# Fitting a Nanobody to the Helical Face of HPr

A surface that mixes oily and charged side chains poses a chemical problem: a binder must cover the nonpolar groups without leaving nearby charges deprived of both water and a partner. The phosphocarrier protein HPr from Mycoplasmatota presents such a surface, with leucines and a phenylalanine lying among basic and acidic residues on a largely helical face.

Target sequence: MVTFSGTVIDKLGFHARPASKVAKLAAEFKSEVKIFTGEKSGNAKSIMNIMALGIKSGADFRFEITGEDENEAAKAIKDLIIAEKLILE

Starting nanobody: QGQLVESGGGLVQPGGSLRLSCADAGSIDDVDLLGWYRQAPGKERELVARILIGVRINYADFVKGRFTISRDNAKSTLYLQMNSLKPEDTAMYYCAKGDLIGGKTTIAYWGQGTRVTVSA

Residues are numbered sequentially along each chain, not by an antibody scheme. All structures and changes in binding described here are computational predictions, and none has been checked by experiment.

The starting binder uses all three complementarity-determining loops (CDRs). In CDR1, Asp29, Asp30 and Asp32 form salt bridges to the target's basic group of Arg17, Lys21 and Lys24. In CDR2, Ile53, Val55 and Arg56 gather around target Leu25, and in CDR3, Leu100 rests against target Glu28. Each trial makes one mutation in the best design so far and is compared with that design.

## CDR2 and the surface around target Leu25

Trial 1 makes I53V, shortening a binder isoleucine that lies against target Lys21, Lys24, Leu25 and Leu80. The variant is predicted to bind worse. Its placement on HPr is too uncertain for new contacts to be described, though valine may simply be too short to span this part of the surface.

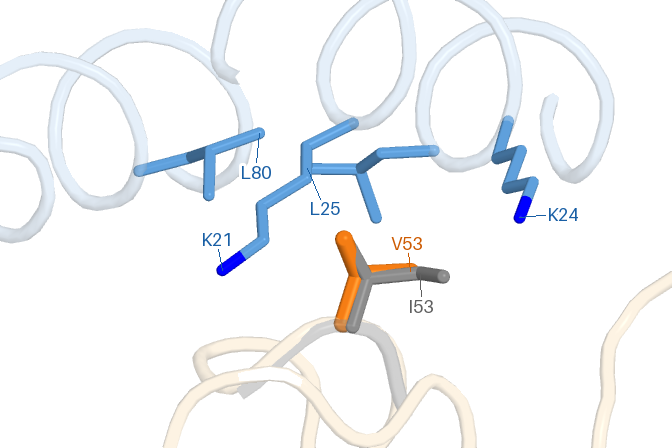
Binder mutation I53V, with the old side chain in gray, the new one in orange, and target Lys21, Lys24, Leu25 and Leu80 in blue. Throughout, dashed lines are the polar contacts of just the one model drawn; the text counts only contacts that most of the models share.

In trial 2, L52I rearranges a binder leucine that only grazes target Glu28. Predicted binding is essentially unchanged, and leucine stays. Isoleucine sits more fully against Glu28, but nonpolar contact with a charged side chain apparently adds little here.

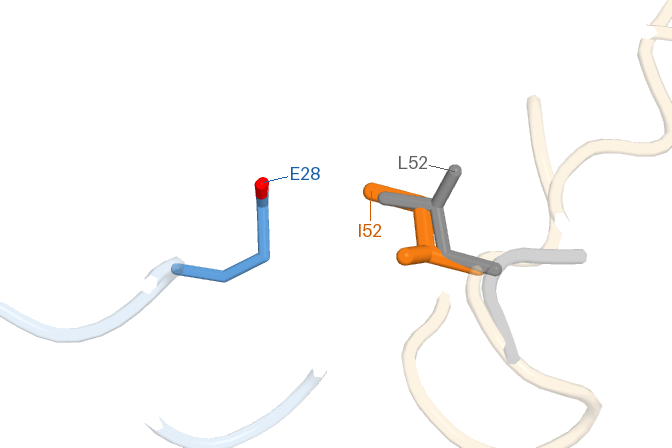
Binder mutation L52I beside target Glu28.

Trial 3 introduces R56Y. The binder's arginine lies across target Leu25 and Phe29 and forms a salt bridge with Glu72. This variant is expected to be a far stronger binder, and it becomes the best design so far. Tyrosine keeps the contacts with Leu25 and Phe29, packs against target Glu72 and Ala76, and hydrogen-bonds to Glu72. Elsewhere, binder Arg50 gains a salt bridge to target Glu28. A rigid ring probably covers the nonpolar patch better than a flexible arginine, while its hydroxyl still gives the glutamate a partner.

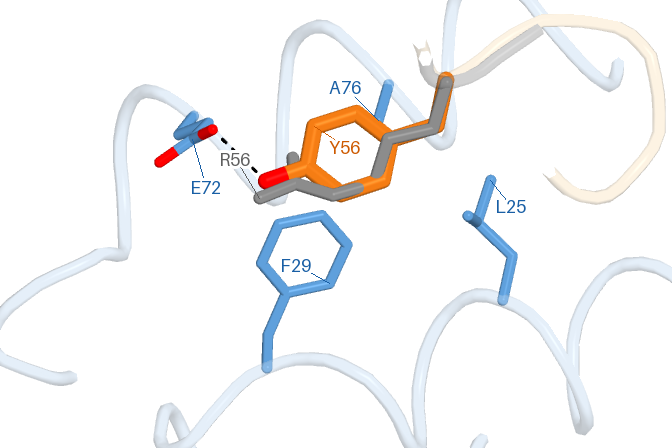
Binder mutation R56Y among target Leu25, Phe29, Glu72 and Ala76.

With Tyr56 in place, binder Leu52 packs against target Glu28, and trial 4 shortens it with L52V. The design ranks about the same, so the mutation is not kept. Valine still reaches Glu28, although binder Val55 loses its contact with target Asp79. A smaller aliphatic side chain seems sufficient at position 52.

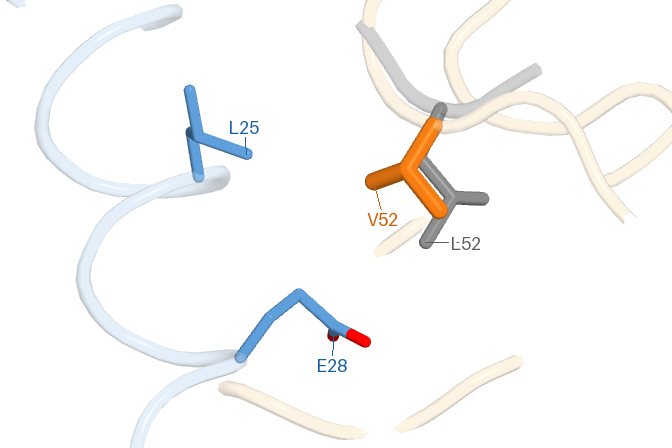
Binder mutation L52V near target Leu25 and Glu28.

Trial 5, L52F, puts an aromatic ring in place of the same leucine beside target Glu28. Predicted binding is weaker. Phenylalanine touches target Leu25 as well as Glu28, but binder Leu100 shifts from Glu28 to target Lys24, and binder Asp30 loses its salt bridge to target Lys21. The ring may gain its own contact by pushing the rest of the interface out of position.

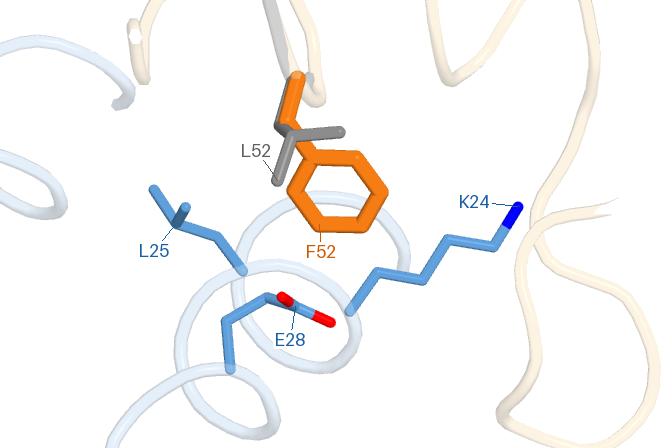
Binder mutation L52F with target Lys24, Leu25 and Glu28.

## The CDR1 aspartates and the CDR2 contact patch

Trial 6 makes D32Y, replacing a binder aspartate that both lies against target Lys24 and pairs with its charge. The design ranks far worse. No reliable arrangement of the complex emerges, so the cause is uncertain. Loss of the salt bridge, the bulk of the ring, or both could be responsible.

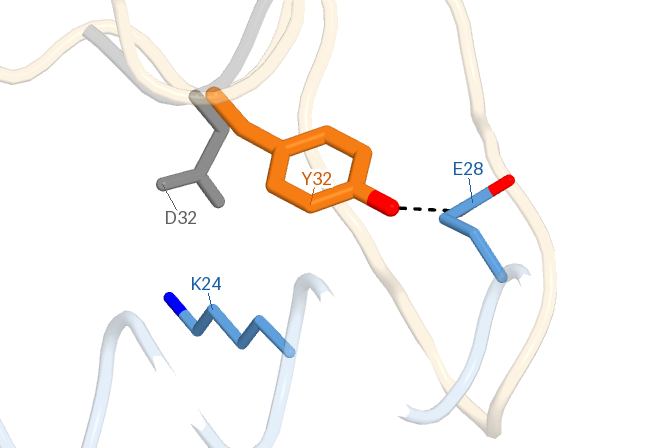
Binder mutation D32Y near target Lys24 and Glu28.

In trial 7, Y56L replaces the binder tyrosine that covers target Leu25, Phe29 and Ala76 and hydrogen-bonds to Glu72. The variant is expected to be a weaker binder. Leucine retains only Leu25 and Phe29. Binder Val55 picks up target Leu25, but binder Arg50 and Leu52 both lose target Glu28. Nonpolar character alone seems unable to replace the reach and polar tip of tyrosine.

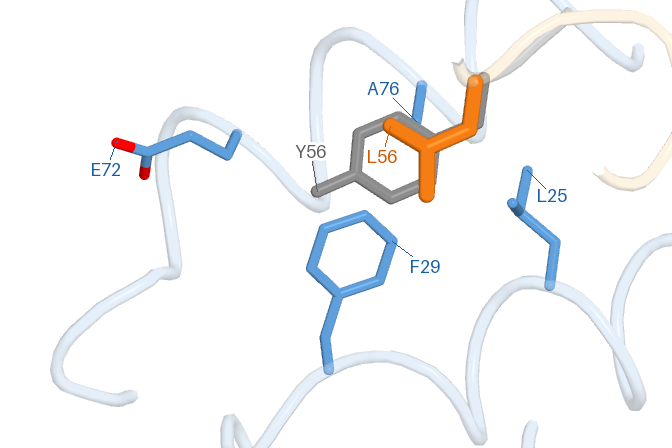
Binder mutation Y56L facing target Leu25, Phe29, Glu72 and Ala76.

Trial 8 tests D29I. Binder Asp29, paired with target Arg17 at the start, only brushes target Lys21 in the best design so far. Predicted binding hardly moves, and aspartate is retained. Isoleucine finds no lasting contact, while binder Asp30 comes near the like charge of target Glu84. The charge at position 29 appears dispensable in this setting.

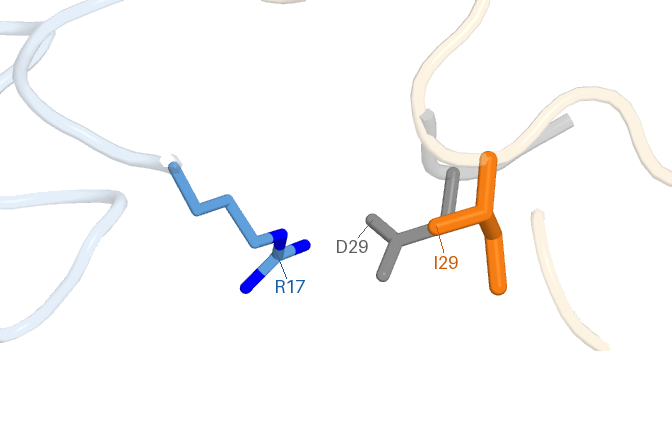
Binder mutation D29I near target Arg17.

Trial 9, D29S, exchanges that same aspartate at the edge of target Lys21 for a small polar residue. The variant ranks level with the best design so far and is set aside. Serine also makes no persistent contact. When such different side chains give the same result, the position probably contributes little.

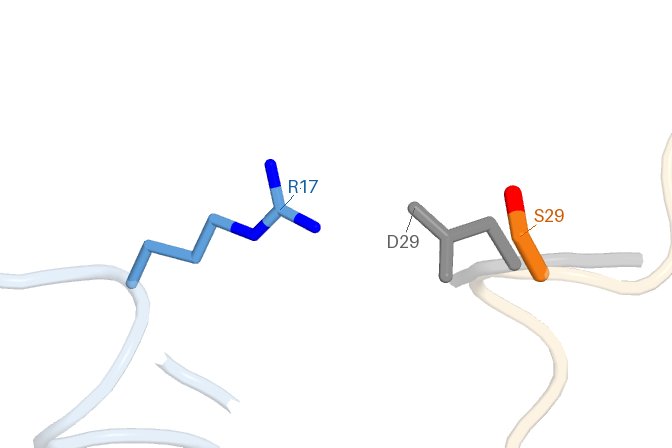
Binder mutation D29S near target Arg17.

Trial 10 makes I53F, enlarging the binder residue that meets target Lys21, Lys24, Leu25 and Leu80. The design is predicted to bind better, and Phe53 is carried forward with Tyr56. Phenylalanine touches the same residues, while binder Asp32 stops packing against Lys24 but keeps its salt bridge. The contacts alone do not explain the gain. A longer side chain with no branch at the β-carbon may fit better between the leucines and the hydrocarbon stems of the lysines.

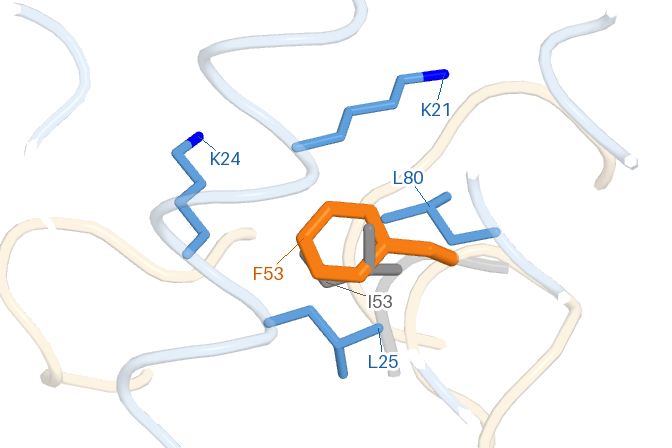
Binder mutation I53F among target Lys21, Lys24, Leu25 and Leu80.

## The CDR3 loop

In trial 11, A108L enlarges a binder alanine that has no stable contact with HPr. Predicted binding stays about the same, and alanine remains. Leucine makes no stable contact either, presumably because the position is too far from the target.

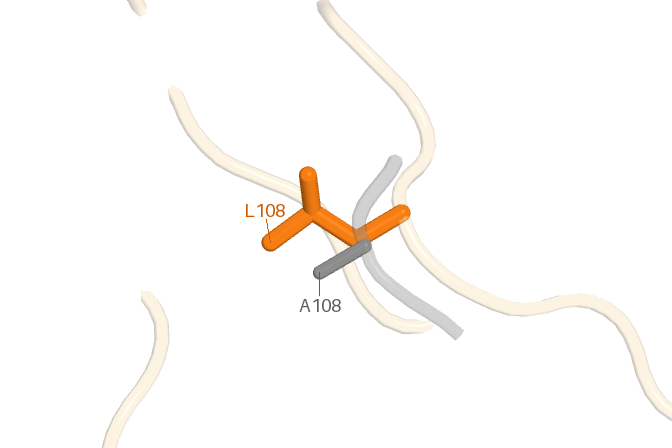
Binder mutation A108L, with no target residue near enough to be shown.

Trial 12 introduces L100Y. Binder Leu100 rests on target Glu28, and its backbone hydrogen-bonds to target Lys24. The variant is predicted to bind far worse. Tyrosine packs against Glu28 and hydrogen-bonds to it, but the backbone bond to Lys24 is gone. Accommodating the ring may displace the loop, at a cost the new hydrogen bond does not repay.

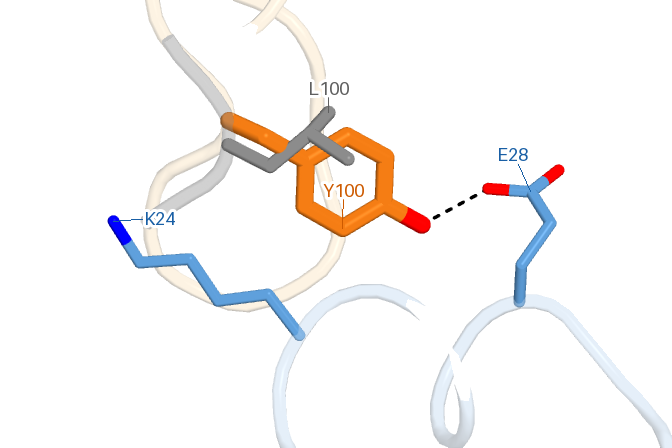
Binder mutation L100Y beside target Lys24 and Glu28.

## Contacts along the target's Lys21–Phe29 stretch

Trial 13, Y56A, removes the binder ring that meets target Leu25, Phe29, Glu72 and Ala76. Predicted binding is far weaker. Alanine makes only glancing contact with Leu25 and Ala76, and its side chain cannot hydrogen-bond to Glu72. Together with the leucine variant, this suggests that the penalty grows as more of the tyrosine's coverage is removed, although neither variant isolates the hydroxyl's contribution.

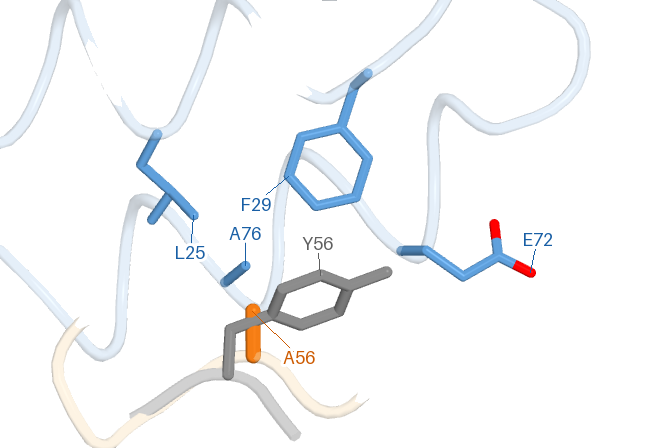
Binder mutation Y56A with target Leu25, Phe29, Glu72 and Ala76.

In trial 14, F53Q puts a polar amide in place of the binder ring lying on target Lys21, Lys24, Leu25 and Leu80. The two designs rank about equally, and phenylalanine stays. Glutamine touches only Lys21 and Leu80, while binder Asp32 packs against Lys24 again. Aromaticity therefore seems unnecessary here. Glutamine's length may suffice, perhaps helped by the restored Asp32 contact.

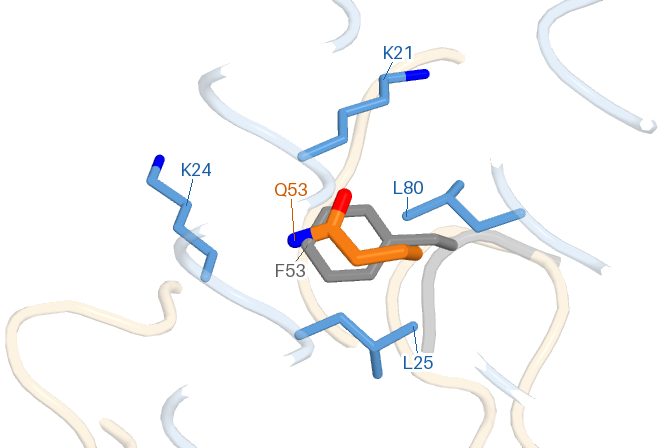
Binder mutation F53Q among target Lys21, Lys24, Leu25 and Leu80.

Trial 15 makes D32E, lengthening the binder acid that pairs with target Lys24. The variant is expected to bind about as well, and it is not adopted. Glutamate preserves the salt bridge, while binder Asp30 approaches the similarly charged target Glu84. Set beside D32Y, this suggests that keeping an acid matters more than its exact length.

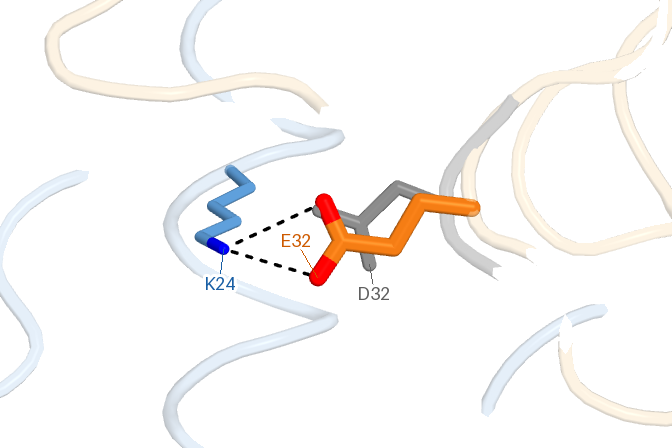
Binder mutation D32E beside target Lys24.

## CDR2 between target Glu28 and Leu80

Trial 16, V55T, swaps a methyl group for a hydroxyl on the binder valine that touches target Asp79 and Leu80. There is no clear change in predicted binding, so valine is kept. Threonine only skims target Asp79, Leu80 and Ala83, which implies that close packing at this position is worth little.

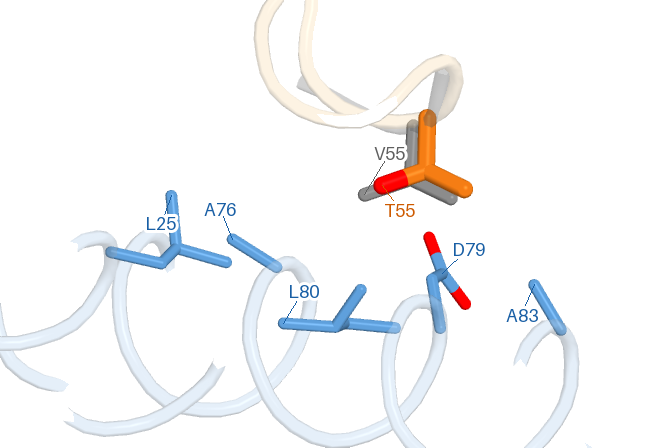
Binder mutation V55T with target Leu25, Ala76, Asp79, Leu80 and Ala83.

Trial 17 tests L52H, replacing the binder leucine that lies against target Glu28. The design ranks worse. Histidine packs against Glu28 and hydrogen-bonds to it, but binder Arg50 loses its salt bridge to that glutamate. As with phenylalanine, a ring at position 52 seems to make a local contact at the expense of interactions elsewhere.

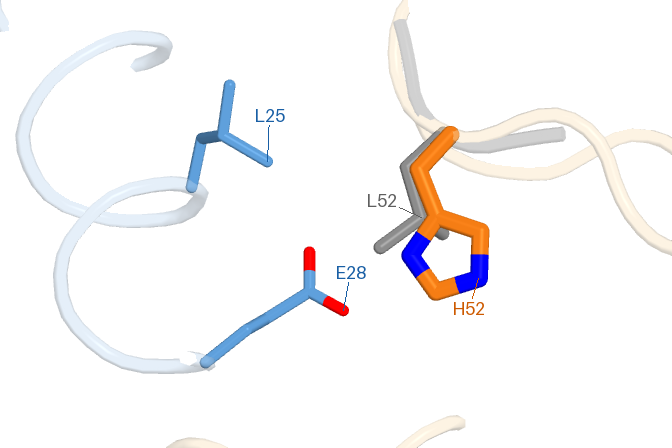
Binder mutation L52H near target Leu25 and Glu28.

In trial 18, F53Y adds a hydroxyl to the binder ring that contacts target Lys21, Lys24, Leu25 and Leu80. The result is expected to be a far weaker binder. Tyrosine touches the same residues, so the contacts offer no explanation. One possibility is that the rigid ring holds its hydroxyl where there is no room or no polar partner, whereas flexible glutamine can turn its amide toward water.

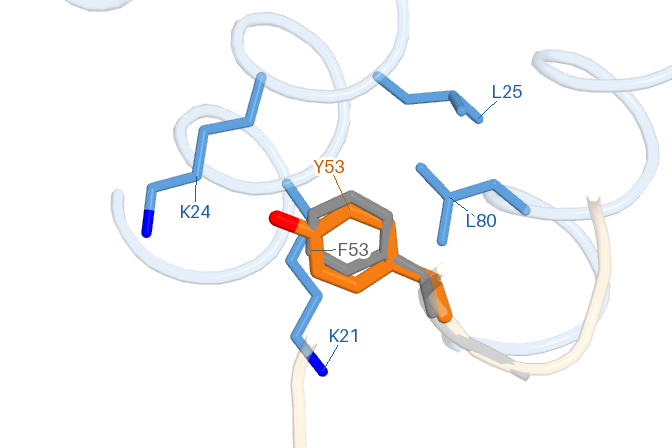
Binder mutation F53Y facing target Lys21, Lys24, Leu25 and Leu80.

Trial 19, F53L, substitutes an aliphatic side chain for that ring on target Lys21, Lys24, Leu25 and Leu80. Predicted binding is much the same, and phenylalanine is retained. Leucine loses Leu80 but keeps the others, and binder Asp32 regains its packing against Lys24. Like glutamine and phenylalanine, leucine has no β-branch, so shape may matter more here than the presence of a ring.

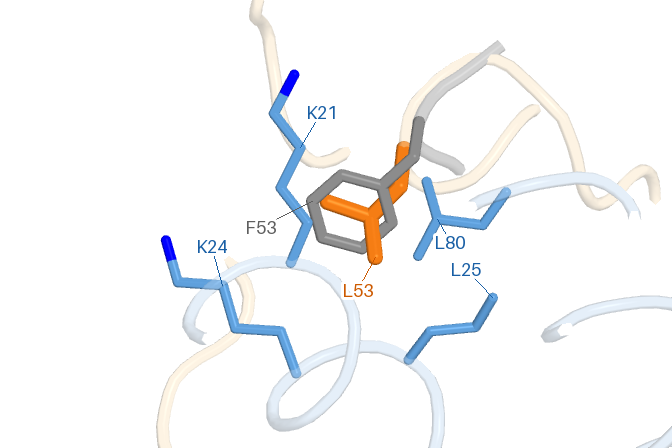
Binder mutation F53L with target Lys21, Lys24, Leu25 and Leu80.

## The interface as a whole

The best design overall carries R56Y/I53F. It ranks far better than the starting nanobody, and its interface is predicted with moderate confidence.

Final sequence: QGQLVESGGGLVQPGGSLRLSCADAGSIDDVDLLGWYRQAPGKERELVARILFGVYINYADFVKGRFTISRDNAKSTLYLQMNSLKPEDTAMYYCAKGDLIGGKTTIAYWGQGTRVTVSA

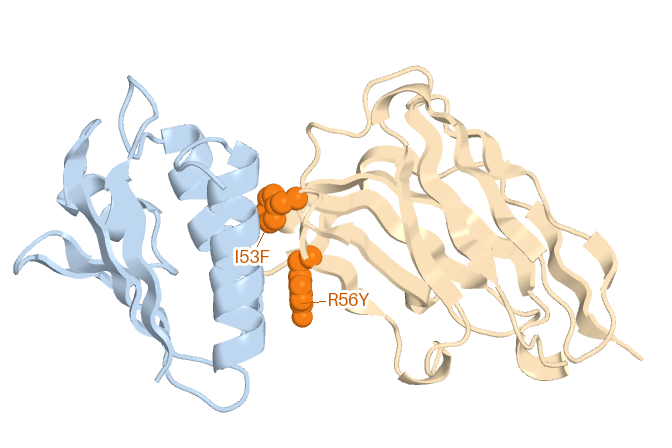
The final complex, with HPr in pale blue, the nanobody in pale orange, and the changed binder side chains Phe53 and Tyr56 as orange spheres.

The predictions favor a binder whose CDR2 covers the surface around target Leu25, chiefly through positions 56 and 53. At binder position 56 they prefer tyrosine, which spans target Leu25, Phe29 and Ala76 and hydrogen-bonds to Glu72. Arginine, leucine and alanine all rank lower. At position 53 they favor a side chain with good reach and no β-branch: phenylalanine, leucine and glutamine fare similarly, while isoleucine and valine do less well.

Around this center, the favored design gives the target's charges partners. Binder Asp32, for which glutamate also serves, pairs with target Lys24. Binder Asp30 and Arg50 pair with target Arg17 and Glu28 respectively, although neither is tested by mutation. Beside target Glu28, the predictions favor aliphatic binder residues, with leucine at position 100 and leucine, isoleucine or valine at 52. Binder positions 29, 55 and 108 are indifferent to the mutations tried.

The predictions argue against tyrosine at binder positions 32, 53 and 100, and against phenylalanine or histidine at 52. Around target Glu28 in particular, they favor preserving the existing salt bridges and backbone hydrogen bond over adding a new contact that disturbs them.